# Changing an antibody against a bacterial four helix bundle protein

Our target is a bacterial four helix bundle protein: MRVWSGGVALAEAVYAATRTFPEDERFGLTSQLRRAAVSIPSNIAEGWGRGSRADYRRFVIVARGSLYEVETQLLLSHRFGFLAQEAYADLRNQTQALSRQLQAMVRSLSASPQSP

We start from this antibody Fv, with each chain numbered sequentially: VH: EVQLQESGPSLVKPSQTLSLTCSVTGDSQTSNSWSWIRKFPGNKLEYMGYIEPQGEQYYHPSLKSRISITRDTSKNQYYLQLNSVTTEDTATYYCARAAYYYWGQGTSVTVSS VL: DIVLTQSPATLSVTPGDSVSLSCRASQSVSKMLHWYQQKSHESPRLLIKYASLLLSGIPSRFSGSGSGTDFTLSINSVETEDFGMYFCQQGKEDPTTFGGGTKLEIK

In silico complex, binder last:
């Protein structure tokens, strides 16, 4: 499943990037970023396990919300000087790719199987 | 499927402004960050600067007084201007998407009288 | 700026040999170290991110290791297509910087 694998890769990258954050951020942006990043693949996996299309869609929408949170917190981390330009650019490339995948998934799970 | 292509002059006289264009296909300029990197004779690579999706520019401190990176989102192009060039600016210039998975082919620029 | 020192400058080998290329940083870059290959007449190609993460489509004979200041790119059983320049790059601090390169050439 490509979207789940992308979510796992993003979480791994967030953990790597946040290892260099100031110690003062351990319960701030470090913790918040890691929690939001882990939530993305976790919700995709849970939605997959529910067995109904409506439940799967709902969990994919939750995962998309967590992705927007990650994007905001990455920008803040960069603006505060915790996250260098290349690390920010790399993580943003990953979030943008994942965002397109999640948007496509939500549309697919919303579409009528039969239409005229 | 992201593709980048540099264009501009191959020869520039000292004290003039070097102007290069990067044309982008397969991606939106406002979704990613876009960089200029150059390779000097002798294979030394130097990051020059980039422009963020929000339009903010960041430049290498050694170039900050004479570099400008801008974009035209309607043409899906971004640009390098380097003022007051010297022969030490002779290099192959690359445009690249930041995090550097996608690069242009490079354009050779010689600064000579 | 963080200086990256690559060694050796040139490495001459026969296809089938296994090799290691070194990159040393002037201060810790944690795992924020990336490796590129540049063949003649081509643009740089990203091989490895974050010291050890092999990119999709890169042959498994390539691997990376290290953290902090000392990093290694290894090629197990060099193939003729592997000859060219290899660069490291740090993404820990702005501005991002590159090493001087190692040329891998046929003996």
């Amino acid at each position: 499943m490509r979207v789940w694998s992308g979510g796992v890769a993003l979480a791994e990258a967030v953990y790597a990037a946040t290892r260099t954050f100031p110690e003062d951020e351990r319960f701030g942006l470090t913790s918040q970023l890691r929690r939001a990043a882990v939530s993305i693949p976790s919700n995709i996996a849970e939605g997959w396990g529910r067995g109904s299309r409506a439940d799967y869609r709902r969990f994919v929408i939750v995962a998309r919300g967590s992705l927007y949170e990650v994007e905001t917190q990455l920008l803040l981390s960069h603006r505060f000087g915790f996250l260098a330009q290349e690390a920010y650019a790399d993580l943003r490339n990953q979030t943008q790719a994942l965002s397109r995948q999640l948007q496509a998934m939500v549309r697919s799970l919303s579409a009528s199987p039969q239409s005229p | 499927e992201v593709q980048l292509q540099e264009s501009g002059p191959s020869l520039v006289k000292p004290s003039q402004t070097l102007s290069l264009t990067c044309s982008v296909t397969g991606d939106s300029q406002t979704s990613n960050s876009w960089s200029w990197i150059r390779k000097f004779p002798g294979n030394k690579l130097e990051y020059m600067g980039y422009i963020e999706p929000q339009g903010e520019q960041y430049y290498h401190p050694s170039l900050k007084s004479r570099i400008s990176i801008t974009r035209d989102t309607s043409k899906n192009q971004y640009y390098l201007q380097l003022n007051s060039v010297t022969t030490e600016d002779t290099a192959t210039y690359y445009c690249a998407r930041a995090a550097y998975y996608y690069w242009g082919q490079g354009t050779s620029v010689t600064v000579s009288s | 700026d963080i200086v990256l020192t690559q060694s050796p400058a040139t490495l001459s080998v026969t296809p089938g040999d296994s090799v290691s290329l070194s990159c040393r940083a002037s201060q810790s870059v944690s795992k924020m170290l990336h490796w590129y290959q540049q063949k003649s007449h081509e643009s740089p190609r990203l091989l490895i991110k974050y010291a050890s993460l092999l990119l999709s489509g890169i042959p498994s004979r390539f691997s990376g290791s290290g953290s902090g200041t000392d990093f290694t790119l290894s090629i197990n059983s060099v193939e003729t297509e592997d000859f060219g320049m290899y660069f490291c790059q740090q993404g820990k601090e702005d501005p991002t910087t590159f090493g001087g390169g190692t040329k891998l050439e046929i003996k």

All the structures and binding effects that follow are computed predictions, and none has been measured.

## 1. H:p.Ala99Gly

We begin with H:p.Ala99Gly in CDR-H3, which ranks lower than the start, our current lead. (H: and L: mark the heavy and light chains; target residues have no prefix.) The alanine rests against Asp90, whereas glycine only grazes Asp90 and Asn93. In this setting, the methyl group seems useful.

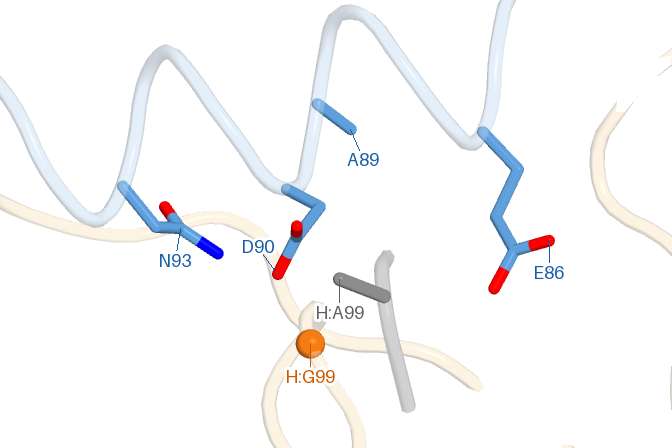
H:p.Ala99Gly near Asp90 and Asn93, with the old side chain gray, the new orange and target residues blue. Each close-up shows one of several predicted models, with close polar atoms joined by dashes; the text goes by what most predictions agree on, which may be fewer bonds.

## 2. H:p.Ser33Gly, H:p.Pro53Ala, L:p.Asp94Ile

Together, H:p.Ser33Gly, H:p.Pro53Ala and L:p.Asp94Ile rank far lower. In the current lead, H:Pro53 touches Arg92, and L:Asp94 hydrogen-bonds to the Gln85 backbone, which an isoleucine side chain cannot do. But this mutant cannot be placed reliably on the target, so the cause stays uncertain.

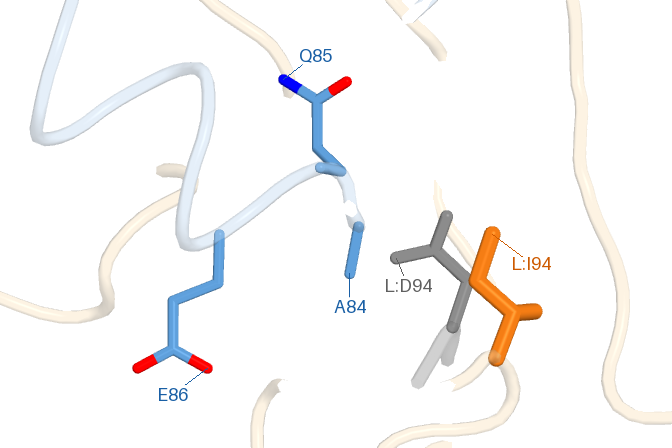
L:p.Asp94Ile beside Ala84, Gln85 and Glu86.

## 3. L:p.Lys92Met

In CDR-L3, L:p.Lys92Met is predicted to be harmful. Both side chains lie against Thr20, so that contact explains little. Elsewhere, H:Pro53 loses its packing with Arg92, and L:Asp94 with Gln85, which may matter more.

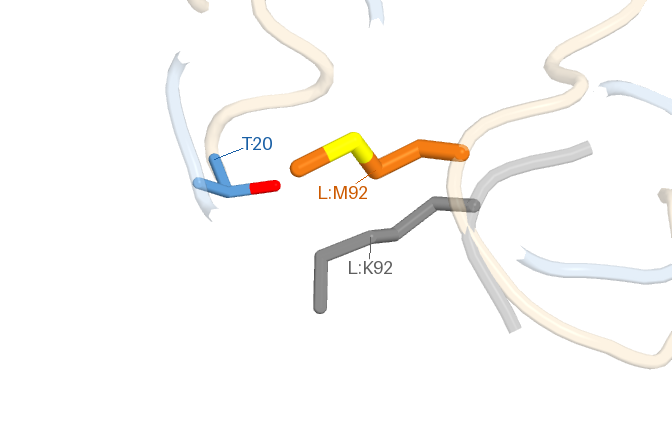
L:p.Lys92Met beside Thr20.

## 4. H:p.Glu56Leu, H:p.Ala99Thr, L:p.His34Arg

Combining H:p.Glu56Leu, H:p.Ala99Thr and L:p.His34Arg gives a mutant that ranks lower. The leucine reaches Arg79, and the threonine meets Ala89 instead of Asp90. The arginine replaces a hydrogen bond to Glu86 with salt bridges to Glu86 and Asp90. Yet L:Lys49 loses its own bridge to Asp90 and L:Met32 leaves Ala17, perhaps outweighing the gains.

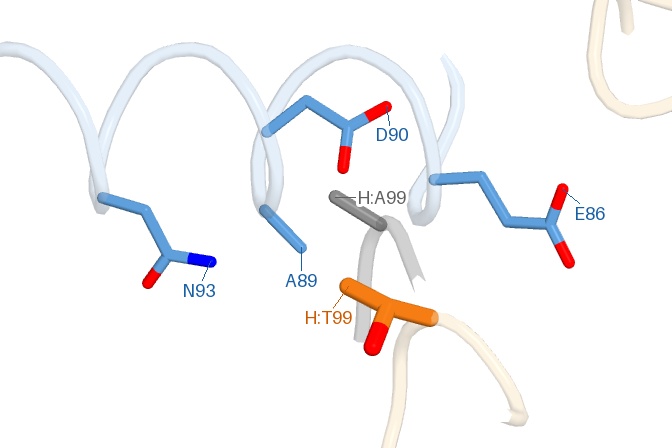
H:p.Ala99Thr near Ala89 and Asp90.

## 5. L:p.Gln89His

With L:p.Gln89His in CDR-L3, the ranking hardly moves. Glutamine's hydrogen bond to Glu86 disappears, as does the bridge from L:Lys49 to Asp90. Apparently neither is indispensable here.

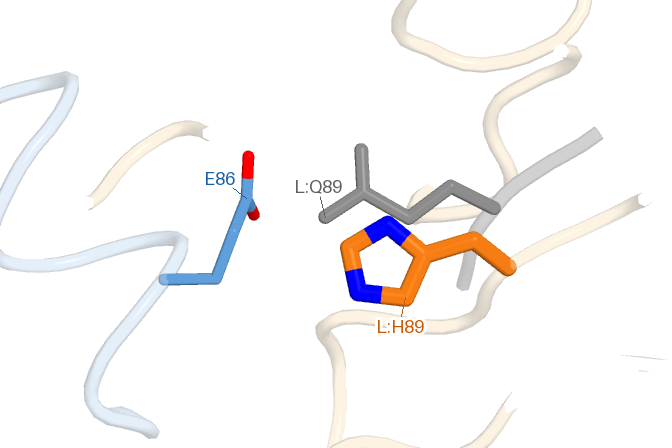
L:p.Gln89His beside Glu86.

## 6. L:p.Gly91Val, L:p.Asp94Asn

The CDR-L3 pair L:p.Gly91Val and L:p.Asp94Asn ranks higher and becomes the current lead. Valine presses against Glu86, which glycine scarcely reaches. Asparagine keeps the hydrogen bond to the Gln85 backbone while removing a negative charge near that glutamate. Either change could help. CDR-L2 also gains packing on Glu12, Ala13 and Ala16.

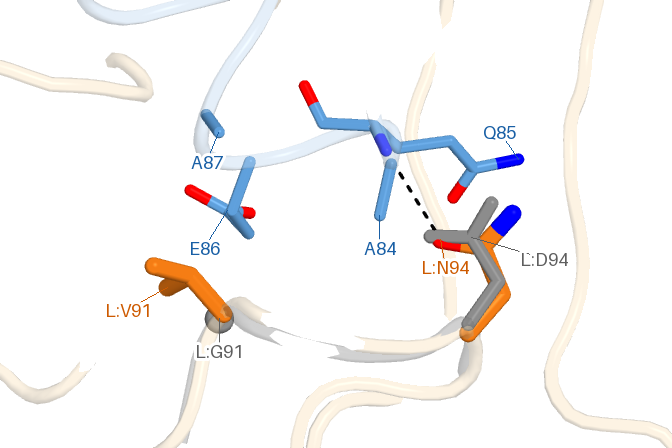
L:p.Gly91Val and L:p.Asp94Asn along Ala84 to Ala87.

## 7. H:p.Pro53Trp, H:p.Gln54Glu, L:p.Lys92Tyr

Now take H:p.Pro53Trp, H:p.Gln54Glu and L:p.Lys92Tyr, jointly predicted to be harmful. Tryptophan keeps proline's contact with Arg92 and adds Tyr88, glutamate gains a salt bridge to Arg79, and tyrosine stays on Thr20. These contacts look attractive and don't account for the drop.

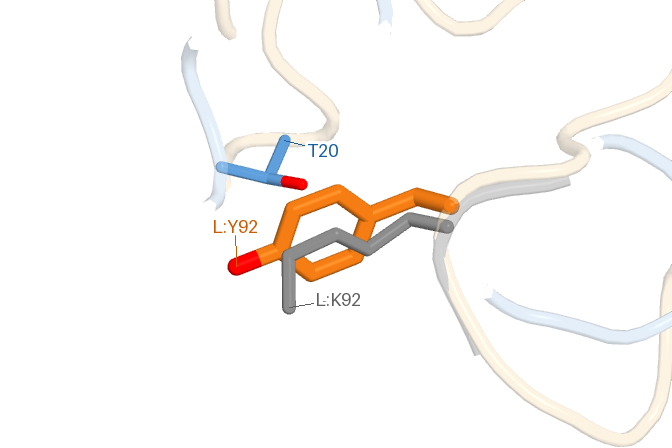
L:p.Lys92Tyr beside Thr20.

## 8. L:p.Asn94Ser

On its own, L:p.Asn94Ser ranks far lower. Asparagine lies against Gln85 and bonds to its backbone, while serine merely brushes Ala84. Serine is polar too, but probably too short to reach what looks like an important anchor.

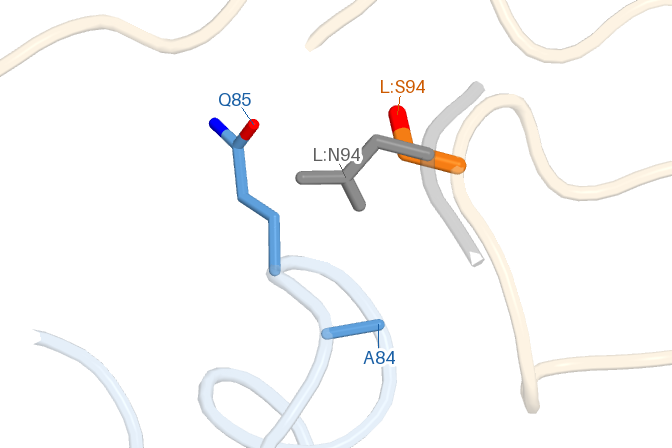
L:p.Asn94Ser near Ala84 and Gln85.

## 9. H:p.Tyr50Leu

In CDR-H2, H:p.Tyr50Leu is predicted to be helpful, and we carry it forward. Both residues sit against Gln85. The smaller aliphatic side chain may fit more comfortably, though the contacts themselves show no difference.

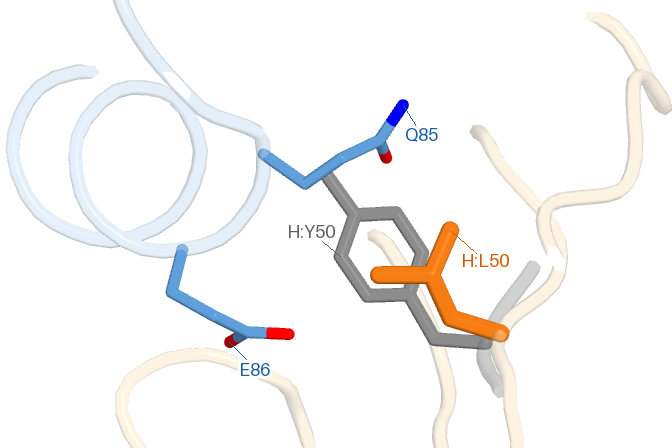
H:p.Tyr50Leu near Gln85 and Glu86.

## 10. H:p.Pro53Glu

H:p.Pro53Glu is predicted to be harmless but no improvement, so the current lead stands. Proline's packing on Arg92 becomes a salt bridge, joined by a hydrogen bond to Gln96. Meanwhile, the H:Ala98 backbone loses its bond to Asn93, possibly cancelling the benefit.

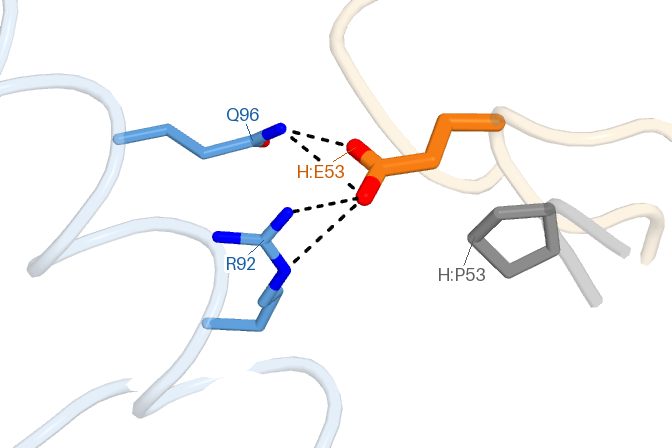
H:p.Pro53Glu near Arg92 and Gln96.

## 11. H:p.Arg97His, L:p.Gln89Arg

The mutant carrying H:p.Arg97His and L:p.Gln89Arg ranks much lower. Histidine settles against Asn93 and the new arginine forms a salt bridge with Glu86, where their predecessors make only faint contact. However, the hydrogen bonds from H:Ala98 to Asn93 and L:Asn94 to Gln85 vanish. Losing the latter again accompanies a steep fall.

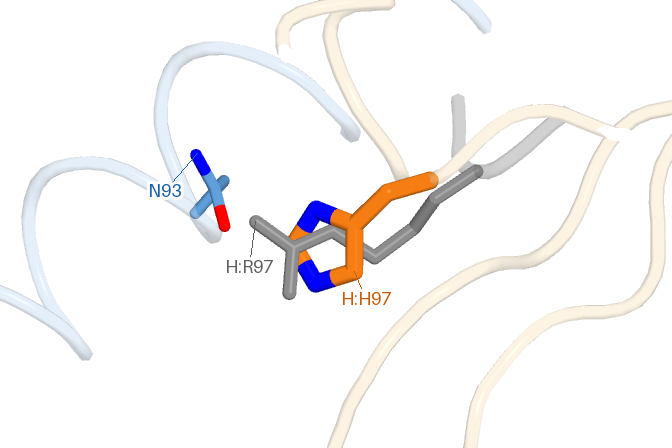
H:p.Arg97His beside Asn93.

## 12. L:p.Lys31Ile

What about L:p.Lys31Ile in CDR-L1? It ranks lower. Lysine sits near the similarly charged Arg19; isoleucine removes that pairing and nestles against Ala16 and Arg19. We might expect a gain, so the contacts leave this result unexplained.

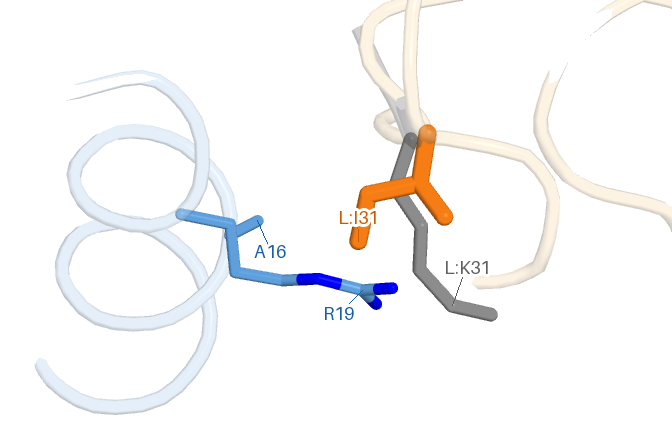
L:p.Lys31Ile near Ala16 and Arg19.

## 13. H:p.Glu52Gln, L:p.Ser30Gln

Pairing H:p.Glu52Gln with L:p.Ser30Gln is predicted to be harmful. L:Gln30 reaches further than serine, touching Arg19 and Thr20 and bonding to the Arg19 backbone. H:Gln52 hydrogen-bonds to Gln85 instead of His78, and H:Ala98 loses its bond to Asn93. That may be a poor trade, but we can't separate the changes.

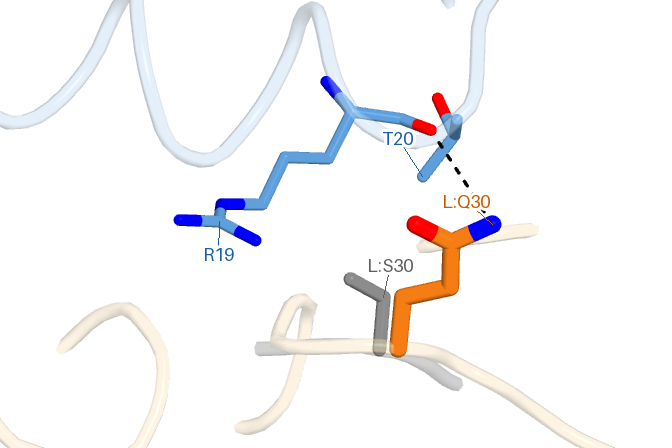
L:p.Ser30Gln near Arg19 and Thr20.

## 14. H:p.Ala98Ser

H:p.Ala98Ser ranks about level with the current lead and isn't kept. This CDR-H3 position bonds to Asn93 through its backbone, as serine still does. Elsewhere, H:Ser35 gains a hydrogen bond to Glu86 while H:Glu52 loses its bond to His78.

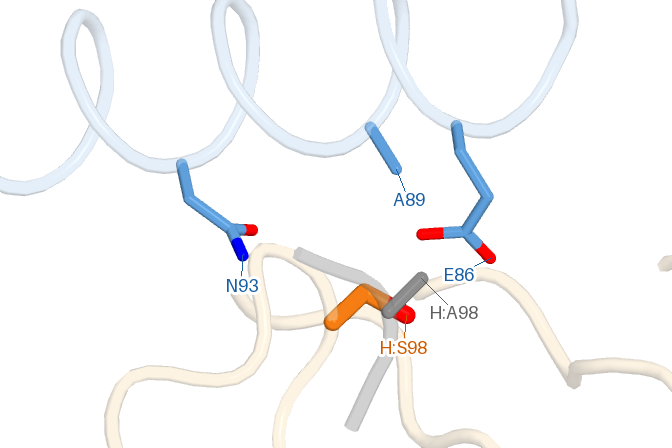
H:p.Ala98Ser near Glu86, Ala89 and Asn93.

## 15. L:p.Met32Leu

Back in CDR-L1, L:p.Met32Leu is predicted to be neutral, and methionine stays. Either side chain covers Ala17, suggesting that this small nonpolar patch accepts similar hydrophobic partners.

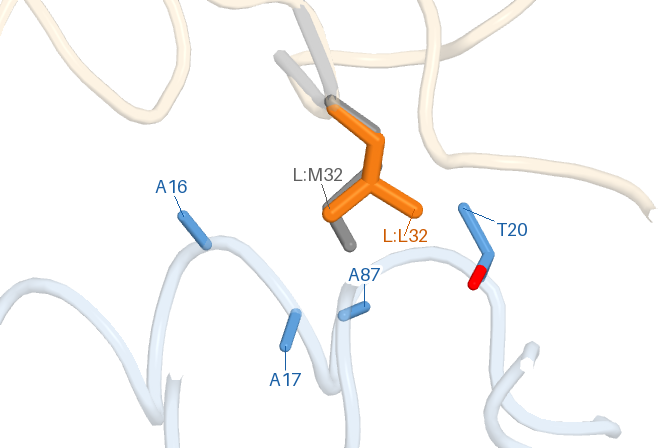
L:p.Met32Leu near Ala16, Ala17, Thr20 and Ala87.

## 16. H:p.Gln54Ile, H:p.Tyr58Ala, H:p.Ala98Pro

H:p.Gln54Ile, H:p.Tyr58Ala and H:p.Ala98Pro together rank about the same, leaving the current lead in place. H:Ile54, like glutamine, finds no lasting partner, and H:Ala58 still touches Gln85. Proline retains the backbone bond to Asn93 and adds contact with Ala89, perhaps offset by H:Glu52 losing its bond to His78.

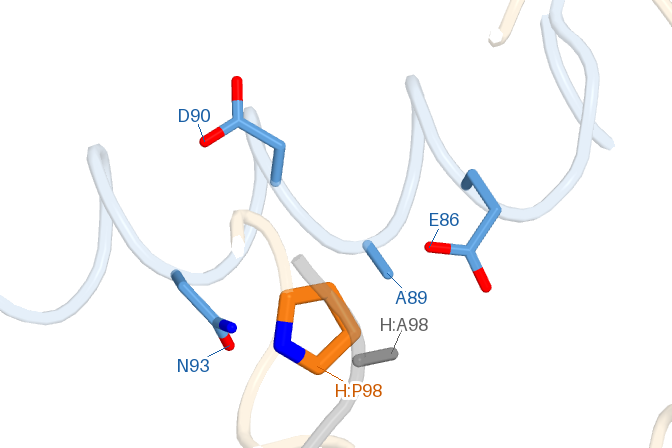
H:p.Ala98Pro near Ala89 and Asn93.

## 17. H:p.Pro53Glu, H:p.Ala99Gly, H:p.Tyr100Leu

With H:p.Pro53Glu, H:p.Ala99Gly and H:p.Tyr100Leu, the mutant ranks higher and becomes the current lead. Glutamate forms a salt bridge with Arg92. Leucine keeps tyrosine's packing on Glu86 without its hydrogen bond, while H:Ser35 and the H:Gly99 backbone now bond to Glu86. Alanine's contact with Asp90 goes, and L:Val91 shifts from Glu86 to Ala87.

Remember that glutamate alone is neutral, and glycine alone ranks lower in the starting design. Perhaps leucine lets the loop resettle around Glu86, but no mutant isolates its effect.

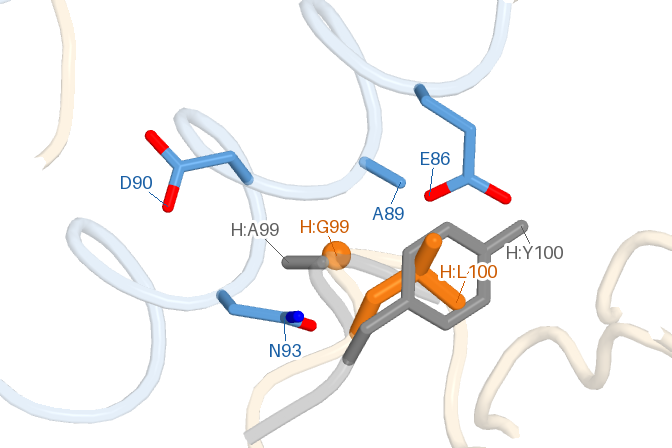
H:p.Ala99Gly and H:p.Tyr100Leu near Glu86 and Asp90.

## What this target wants

That last mutant is our overall best, ranking far higher than the start, with a confidently predicted interface. It carries H:p.Tyr50Leu, H:p.Pro53Glu, H:p.Ala99Gly, H:p.Tyr100Leu, L:p.Gly91Val and L:p.Asp94Asn.

Here is its sequence: VH: EVQLQESGPSLVKPSQTLSLTCSVTGDSQTSNSWSWIRKFPGNKLEYMGLIEEQGEQYYHPSLKSRISITRDTSKNQYYLQLNSVTTEDTATYYCARAGLYYWGQGTSVTVSS VL: DIVLTQSPATLSVTPGDSVSLSCRASQSVSKMLHWYQQKSHESPRLLIKYASLLLSGIPSRFSGSGSGTDFTLSINSVETEDFGMYFCQQVKENPTTFGGGTKLEIK

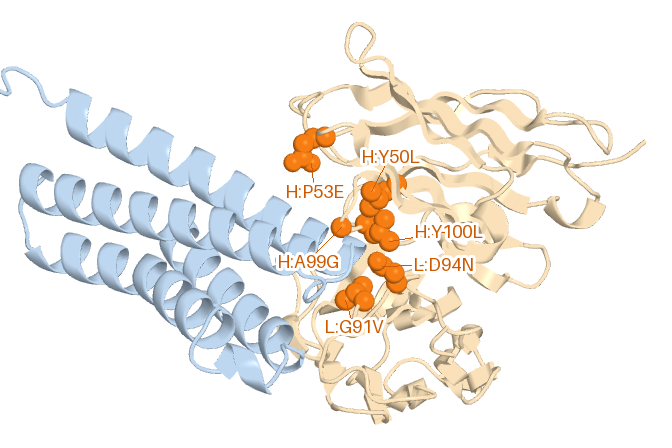
The final complex, with the target pale blue, the binder pale orange and side chains that differ from the start as orange spheres.

The predictions favor a close fit around Gln85 and Glu86. For Gln85, that means asparagine at L:94 to reach the backbone, and leucine over tyrosine at H:50. Glu86 takes uncharged hydrogen-bond donors (H:Ser35, H:Tyr47 and the H:Gly99 backbone), with hydrophobic H:Leu100 against it and L:Val91 on neighboring Ala87.

Around this center, the favored design pairs L:Lys49 with Asp90 and H:Glu53 with Arg92, and hydrogen-bonds H:Glu52 to His78 and the H:98 backbone to Asn93. Ala13, Ala16 and Ala17 take aromatic or aliphatic cover from L:Tyr50, L:Leu53 and methionine or leucine at L:32.

The predictions discourage serine at L:94, isoleucine at L:31 and methionine at L:92. Arginine beside Glu86, at L:34 or L:89, also looks unpromising, though we see it only in combinations. Above all, they favor preserving the hydrogen bond to the Gln85 backbone over simply adding contacts.